# A nanobody against uracil phosphoribosyltransferase

The target is uracil phosphoribosyltransferase from Basidiomycota: MSTSKIHQVSHPLLKTQIANLRLASTNSKEFRSLVANISTILAVEATREWDCKLVEGQGPLAEFEGEALKERIGLVPILRAGLGMVDATLSLLPEDTSVLHIGLFREKVSLQPVEYYSKLPSETTVDRVVILDPLVATGGTSIACVGMIKDWGIPVEKIQLICILGSQPGLEAVSKAYPGLDIWVGAVDPQLSDKGLILPGLGDTGDRLFNTL

The starting nanobody, numbered sequentially like the target: QVQLVESGGGLVQPGGSLRLSCAASGFSIKYYNMAWFRQAPGKEREGVSWLRGFDGETTYVDSVKDRFTISRHNANNTVYLQMNMLKPEDTAIYYCAAGLDVIEKSKTEWWDYWGQGTQVTVSS

Modelled complex:
């Protein structure tokens, strides 16, 4: 068994949509739609082993016994680009799912720095956290995010990372920093540029989602 | 706003000691990679010491190994560089740097934020 817990999802619908996501001609509206669809597919795969509990209910014809998710879930989007994954992922999850915000300074915004606050409750309110980060380039942001969630009180084995595209070196860096971290990725690209951009990649995910260049 | 402010530089005789401080504001240093670089007159800025954010592992350039110690104090949000057995060749402006996405730690372009620097002069 590898010490790495990197799961690359292989599905024809996922491959098709990632290819469309990469196209330079894909506009921001299409880009957002593709990110949402890709997030749905990845979330279904990443959650396949989650624990369930027995539940009872009343159907139109009879009472029934069924199963429902056992754990309380928190989603942590890596801002800005992670916001594009939230709605699709949240739509699959129980109504009491939390969306949690962790502030990390962004890589250089040459004109205006983006300041963001962490809004984690003082006590943990969830059992499991899913980090939503569409693009794992160097992995440094993901590593810091996992560290903050771990320090908040969630064990690494209850933290999962879902990303659309990762670089080979970035995913390896994350896995080596946190060997118990469960990582789900749509595609893996072989290298980074000298400026830390994934190649061939898909460009800046935040800018493409929100039409800011 | 993210800010790094170095202090503790000055004039010291060979063999002496100085402790540099880098106070950070606008972020928690606990999760970030931190480094000290230096630039002597007429030379390129070079890495001196690094502290990896997630586990605190430290590394040093060979010329300062066993003489310099990088450390951090998370409650003060401050990184230190203890410099012992100082030599005239240690004379430089010392800079504190912070980054998340650092692959080539000796390369300045991988570091996102920098302090203004503090002068260290070791008299010959």

Every structure and binding outcome we discuss is computed rather than measured.

## CDR3 and the target loop around Thr138

We begin with D101T, in the nanobody's CDR3, and the predicted effect is negative. Asp101 hydrogen-bonds to the target's Thr138 and Thr141, and to the backbone of Gly140 and Thr141. Threonine rests against Arg106 and Thr138 but makes none of those bonds. The pose shifts, and the binder's Val2, Phe27 and Tyr32 lose contacts with the target's Phe105.

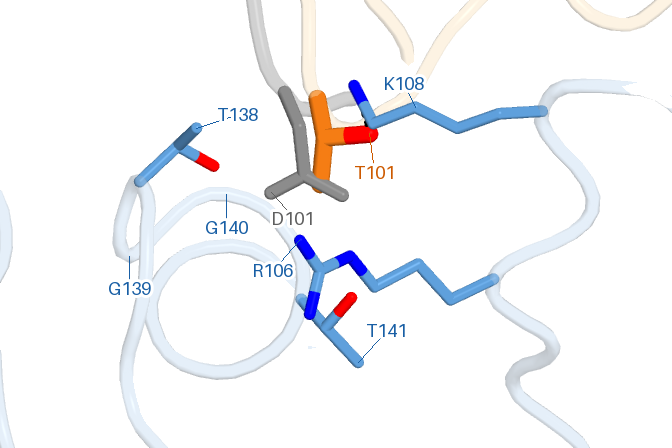
D101T, with the old side chain in gray, the new one in orange, and target residues including Arg106, Thr138 and Thr141 in blue. The close-ups each come from a single predicted structure, whose polar contacts are dashed; the text follows the consensus of the predictions, so the two can differ.

Next door, L100I leaves predicted affinity about the same. Like leucine, isoleucine lies against the target's Leu104, and it also reaches Gly140 and Thr141. Extra contacts do not automatically help, and we keep leucine.

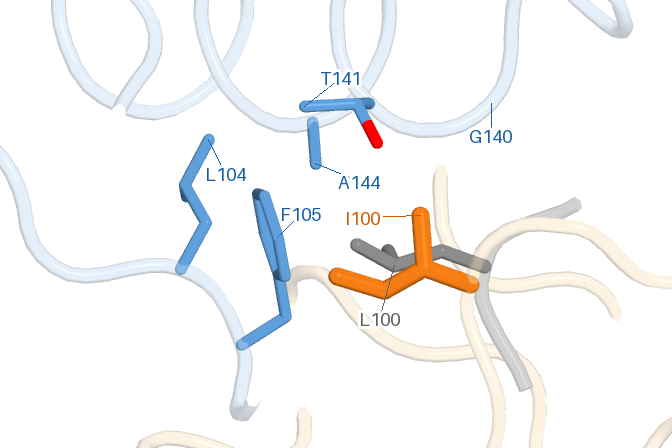
L100I beside the target's Leu104, Gly140 and Thr141.

With D101S, predicted binding is essentially unchanged. Serine touches the target's Arg106 and Thr138 and, unlike threonine, keeps a hydrogen bond to Thr138. That bond and the lack of a methyl branch may explain why it is tolerated. Aspartate stays.

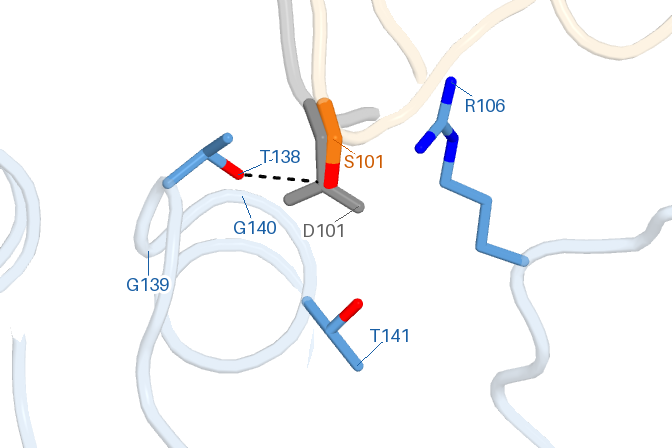
D101S beside the target's Arg106, Thr138 and Thr141.

Further along CDR3, E109D has a neutral predicted effect. Neither acidic side chain contacts the target steadily, so shortening it probably matters little. The binder's Phe27 picks up the target's Tyr116, but the substitution is not kept.

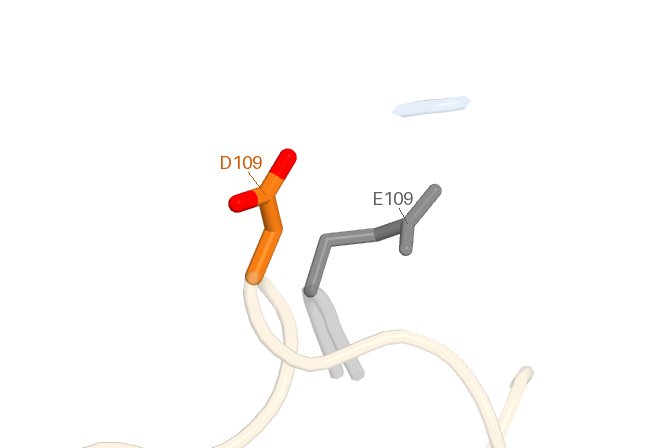
E109D, with no target residue near enough to be drawn.

## The target's helices and nearby loops

The CDR1 mutant Y31W is predicted to diminish binding. Tyr31 lies along a target helix, covering Ala144, Gly147, Met148 and Asp151, and hydrogen-bonds to Asp151. Tryptophan covers the same residues without that bond, which suggests that the tyrosine hydroxyl matters.

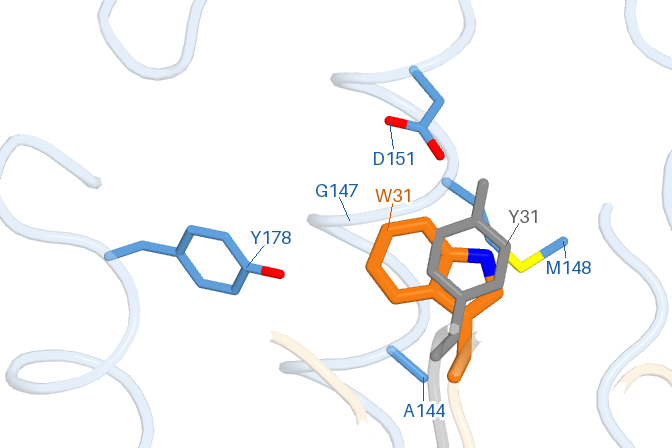
Y31W against the target's Ala144, Gly147, Met148 and Asp151.

Back in CDR3, D101H gives much lower predicted affinity. The mutant cannot be placed reliably on the target, so we have no new contacts to read. A ring is plausibly too bulky for the spot where aspartate bonds to the target loop.

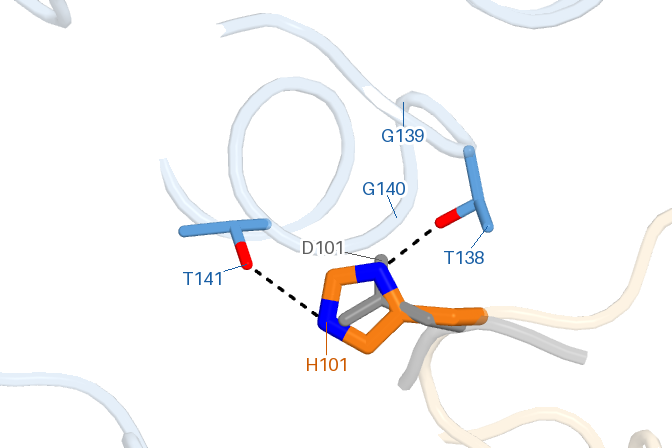
D101H near target residues Thr138 to Thr141.

In CDR2, F54W makes no real difference to predicted binding. Both rings sit against the target's Ile143 and Ala177. This hydrophobic patch seems to accept either aromatic, and phenylalanine remains.

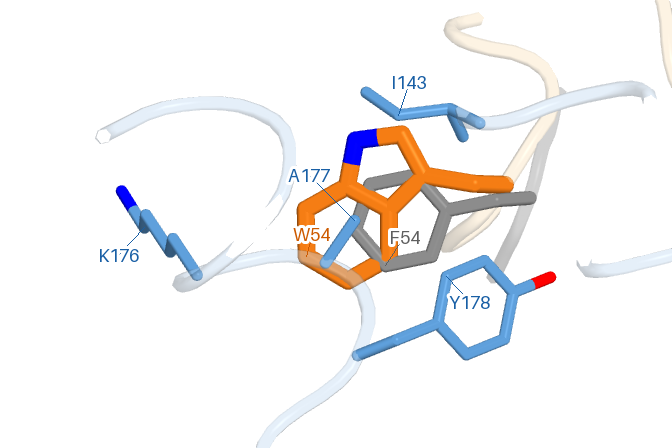
F54W beside the target's Ile143 and Ala177.

For Y31L, the predicted effect is strongly negative. Tyrosine's fit along the target helix gives way to an uncertain placement of the whole binder. Leucine has neither the hydroxyl for the target's Asp151 nor a flat ring, and losing both may be why it fares worse than tryptophan.

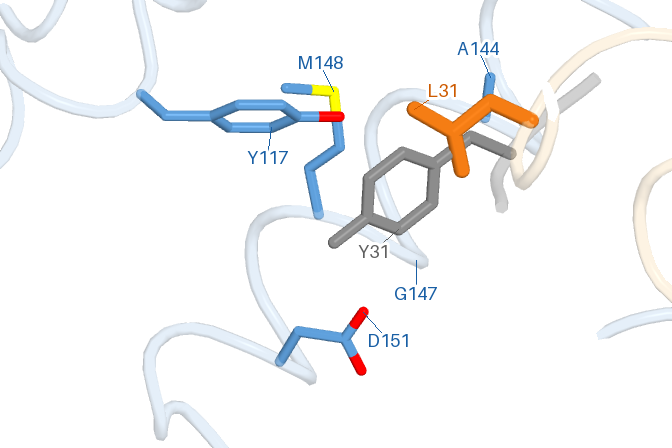
Y31L near the target's Ala144, Gly147, Met148 and Asp151.

One position along, Y32T leaves predicted affinity roughly level. Threonine still touches the target's Phe105 but gives up tyrosine's hydrogen bond to that residue's backbone, and the binder's Val2 loses Phe105 too. Those interactions appear dispensable, though we keep tyrosine.

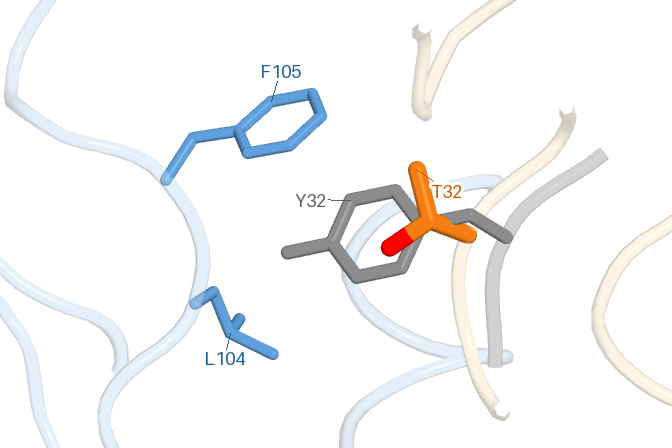
Y32T beside the target's Leu104 and Phe105.

Predicted affinity is lower with Y31F. This mutant is a clean comparison, because only the hydroxyl is removed. The ring still covers the same four target residues, while the hydrogen bond to Asp151 disappears, strengthening the inference that this bond contributes.

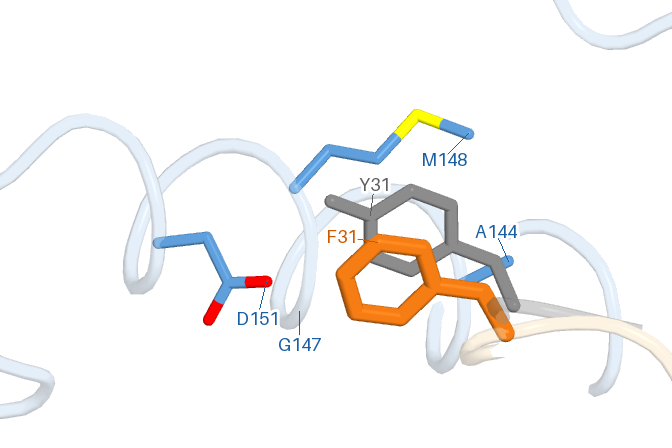
Y31F against the target's Ala144, Gly147, Met148 and Asp151.

## CDR3 between Thr138 and Gly196 of the target

The substitution I103L is predicted to boost binding. Isoleucine sits against the target's Thr138, whereas leucine only grazes Thr138, Leu192, Ser193 and Gly196. Meanwhile the binder's Asp101 gains contact with the target's Gly140. Moving the side chain's branch outward may let CDR3 settle more closely. This becomes the best design so far, and we build on it.

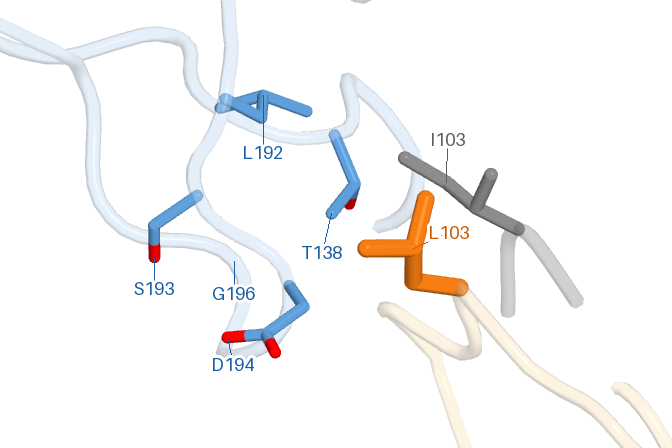
I103L among the target's Thr138, Leu192, Ser193 and Gly196.

On that background, D101F sharply diminishes predicted binding. Here Asp101 has its hydrogen bonds plus a salt bridge to the target's Arg106. Phenylalanine can supply neither, and no dependable binding arrangement emerges. As with histidine, a ring seems ill-suited to this polar site.

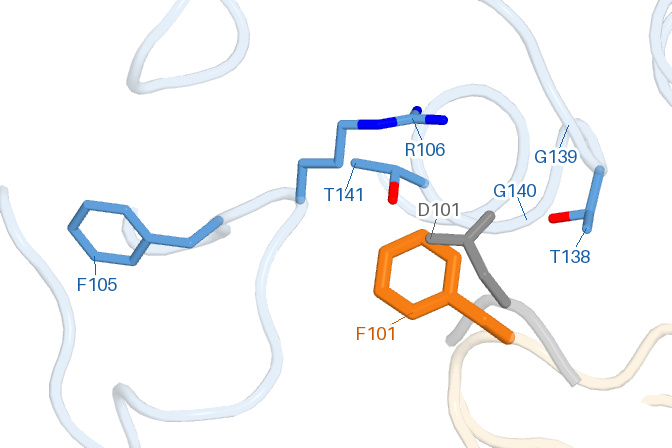
D101F near the target's Arg106 and Thr138 to Thr141.

## CDR1 and the target surface facing it

Now Y31W is tried with Leu103 in place, and its predicted effect is again negative. Tryptophan keeps the helix contacts and loses the hydrogen bond to the target's Asp151, so the preference for tyrosine holds in both backgrounds.

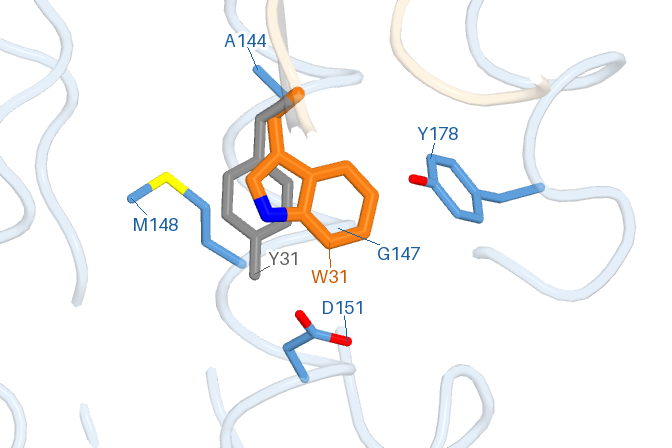
Y31W beside the target's Ala144, Met148, Asp151 and Tyr178.

With Y32F, predicted affinity is higher. In the best design so far, Tyr32 only brushes the target's Leu104 and Phe105, and phenylalanine makes no lasting target contact. The binder's Leu100, however, gains contact with the target's Ala144. The benefit may be indirect, through how the binder's loops sit together. We carry Phe32 forward alongside Leu103.

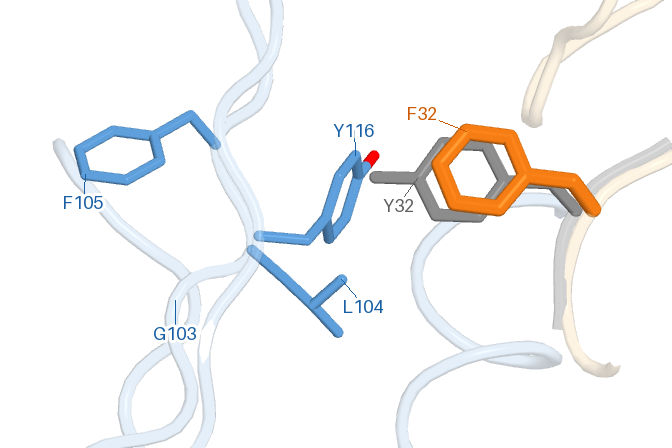
Y32F near the target's Leu104, Phe105 and Tyr116.

At the same position, F32M is predicted to diminish binding. Neither side chain holds a steady contact with the target, so the contacts do not explain the difference. Phenylalanine stays.

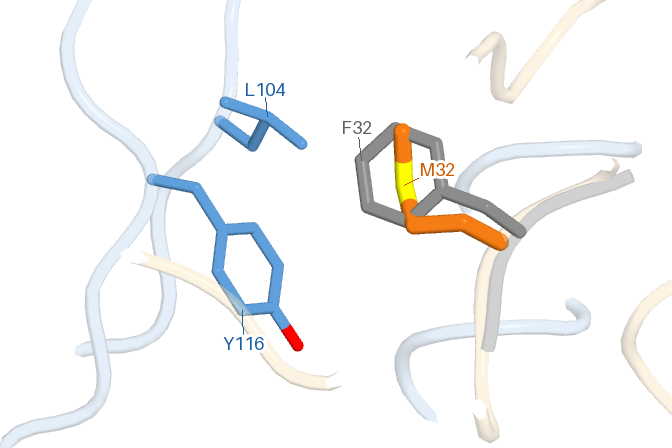
F32M near the target's Leu104 and Tyr116.

Earlier in CDR1, F27G has a negative predicted effect. Phe27 leans on the target's Tyr116, which glycine hardly reaches. The binder's Ser28 picks up Tyr116 and its Leu100 picks up the target's Val114, but these apparently do not replace the ring. Glycine may also loosen the loop.

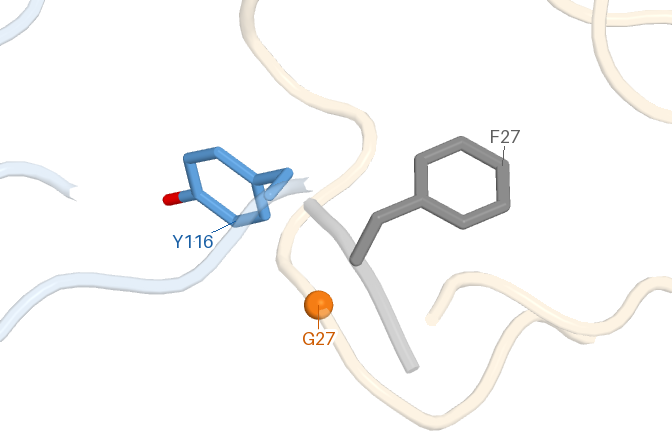
F27G beside the target's Tyr116.

## Hydrophobic side chains of CDR3

Predicted affinity is far lower for L100F. In the best design so far, Leu100 nestles against the target's Ala144. Phenylalanine loses that contact and only skims Gly140 and Thr141. Since isoleucine was tolerated in the starting design, the likely problem is the ring's size and shape.

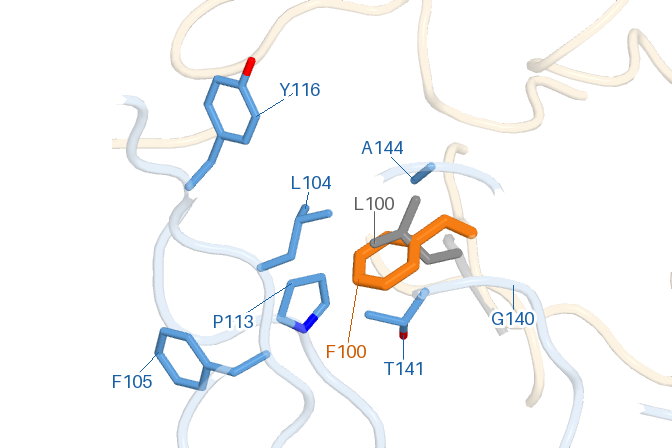
L100F near the target's Leu104, Gly140, Thr141 and Ala144.

The mutant W110F has little predicted effect. Tryptophan lies across the target's Lys195 and Gly196, and the smaller ring keeps only Lys195. The Gly196 contact seems to add little, and tryptophan is retained.

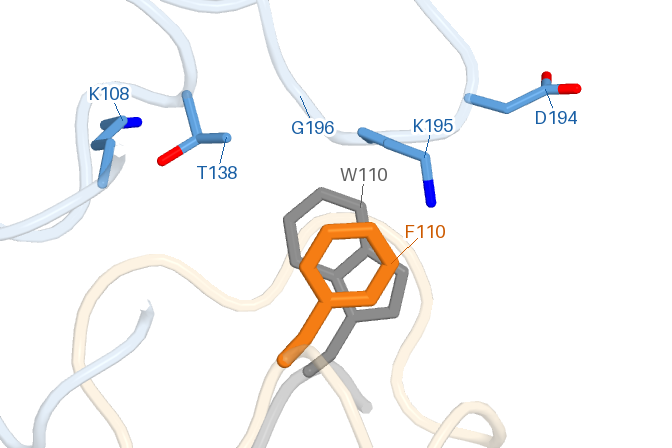
W110F beside the target's Lys195 and Gly196.

## What the target wants from a binder

The best design overall is Y32F+I103L: QVQLVESGGGLVQPGGSLRLSCAASGFSIKYFNMAWFRQAPGKEREGVSWLRGFDGETTYVDSVKDRFTISRHNANNTVYLQMNMLKPEDTAIYYCAAGLDVLEKSKTEWWDYWGQGTQVTVSS

Its predicted affinity is much higher than that of the starting nanobody, although confidence in the modelled interface is only moderate.

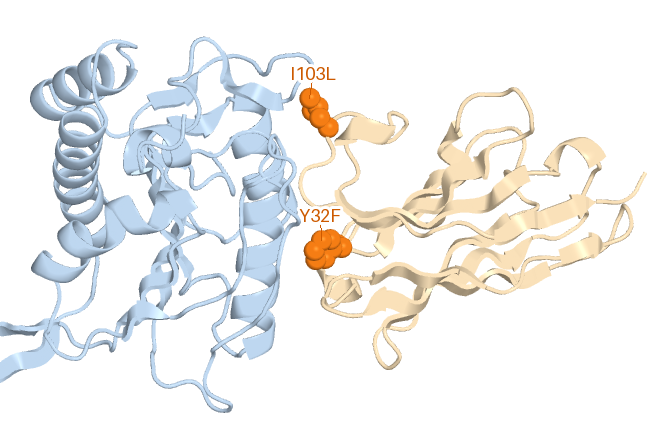
The final complex, with the target in pale blue, the binder in pale orange, and the substituted side chains Phe32 and Leu103 as orange spheres.

The predictions favor two polar anchors. One is tyrosine at binder position 31, with its ring along the target helix and its hydroxyl on Asp151. The other is a small hydrogen-bonding side chain at binder position 101, facing the target's Thr138 to Thr141. Aspartate serves there, and serine does about as well in the starting design.

Around these anchors, the predictions favor a leucine-sized aliphatic side chain at binder position 100 and phenylalanine at 27, against the target's Tyr116. Binder positions 54 and 110 accept either phenylalanine or tryptophan. The final model also has salt bridges from the binder's Lys30 to the target's Asp151 and from the binder's Asp112 to the target's Lys108, though no substitution tests them. Phenylalanine at binder position 32 and leucine at 103 are favored despite little direct contact, perhaps because they help seat their neighbors.

On the binder, the predictions argue most strongly against rings at 100 or 101 and leucine at 31. They also disfavor phenylalanine or tryptophan at 31, threonine at 101, glycine at 27, and methionine in place of phenylalanine at 32.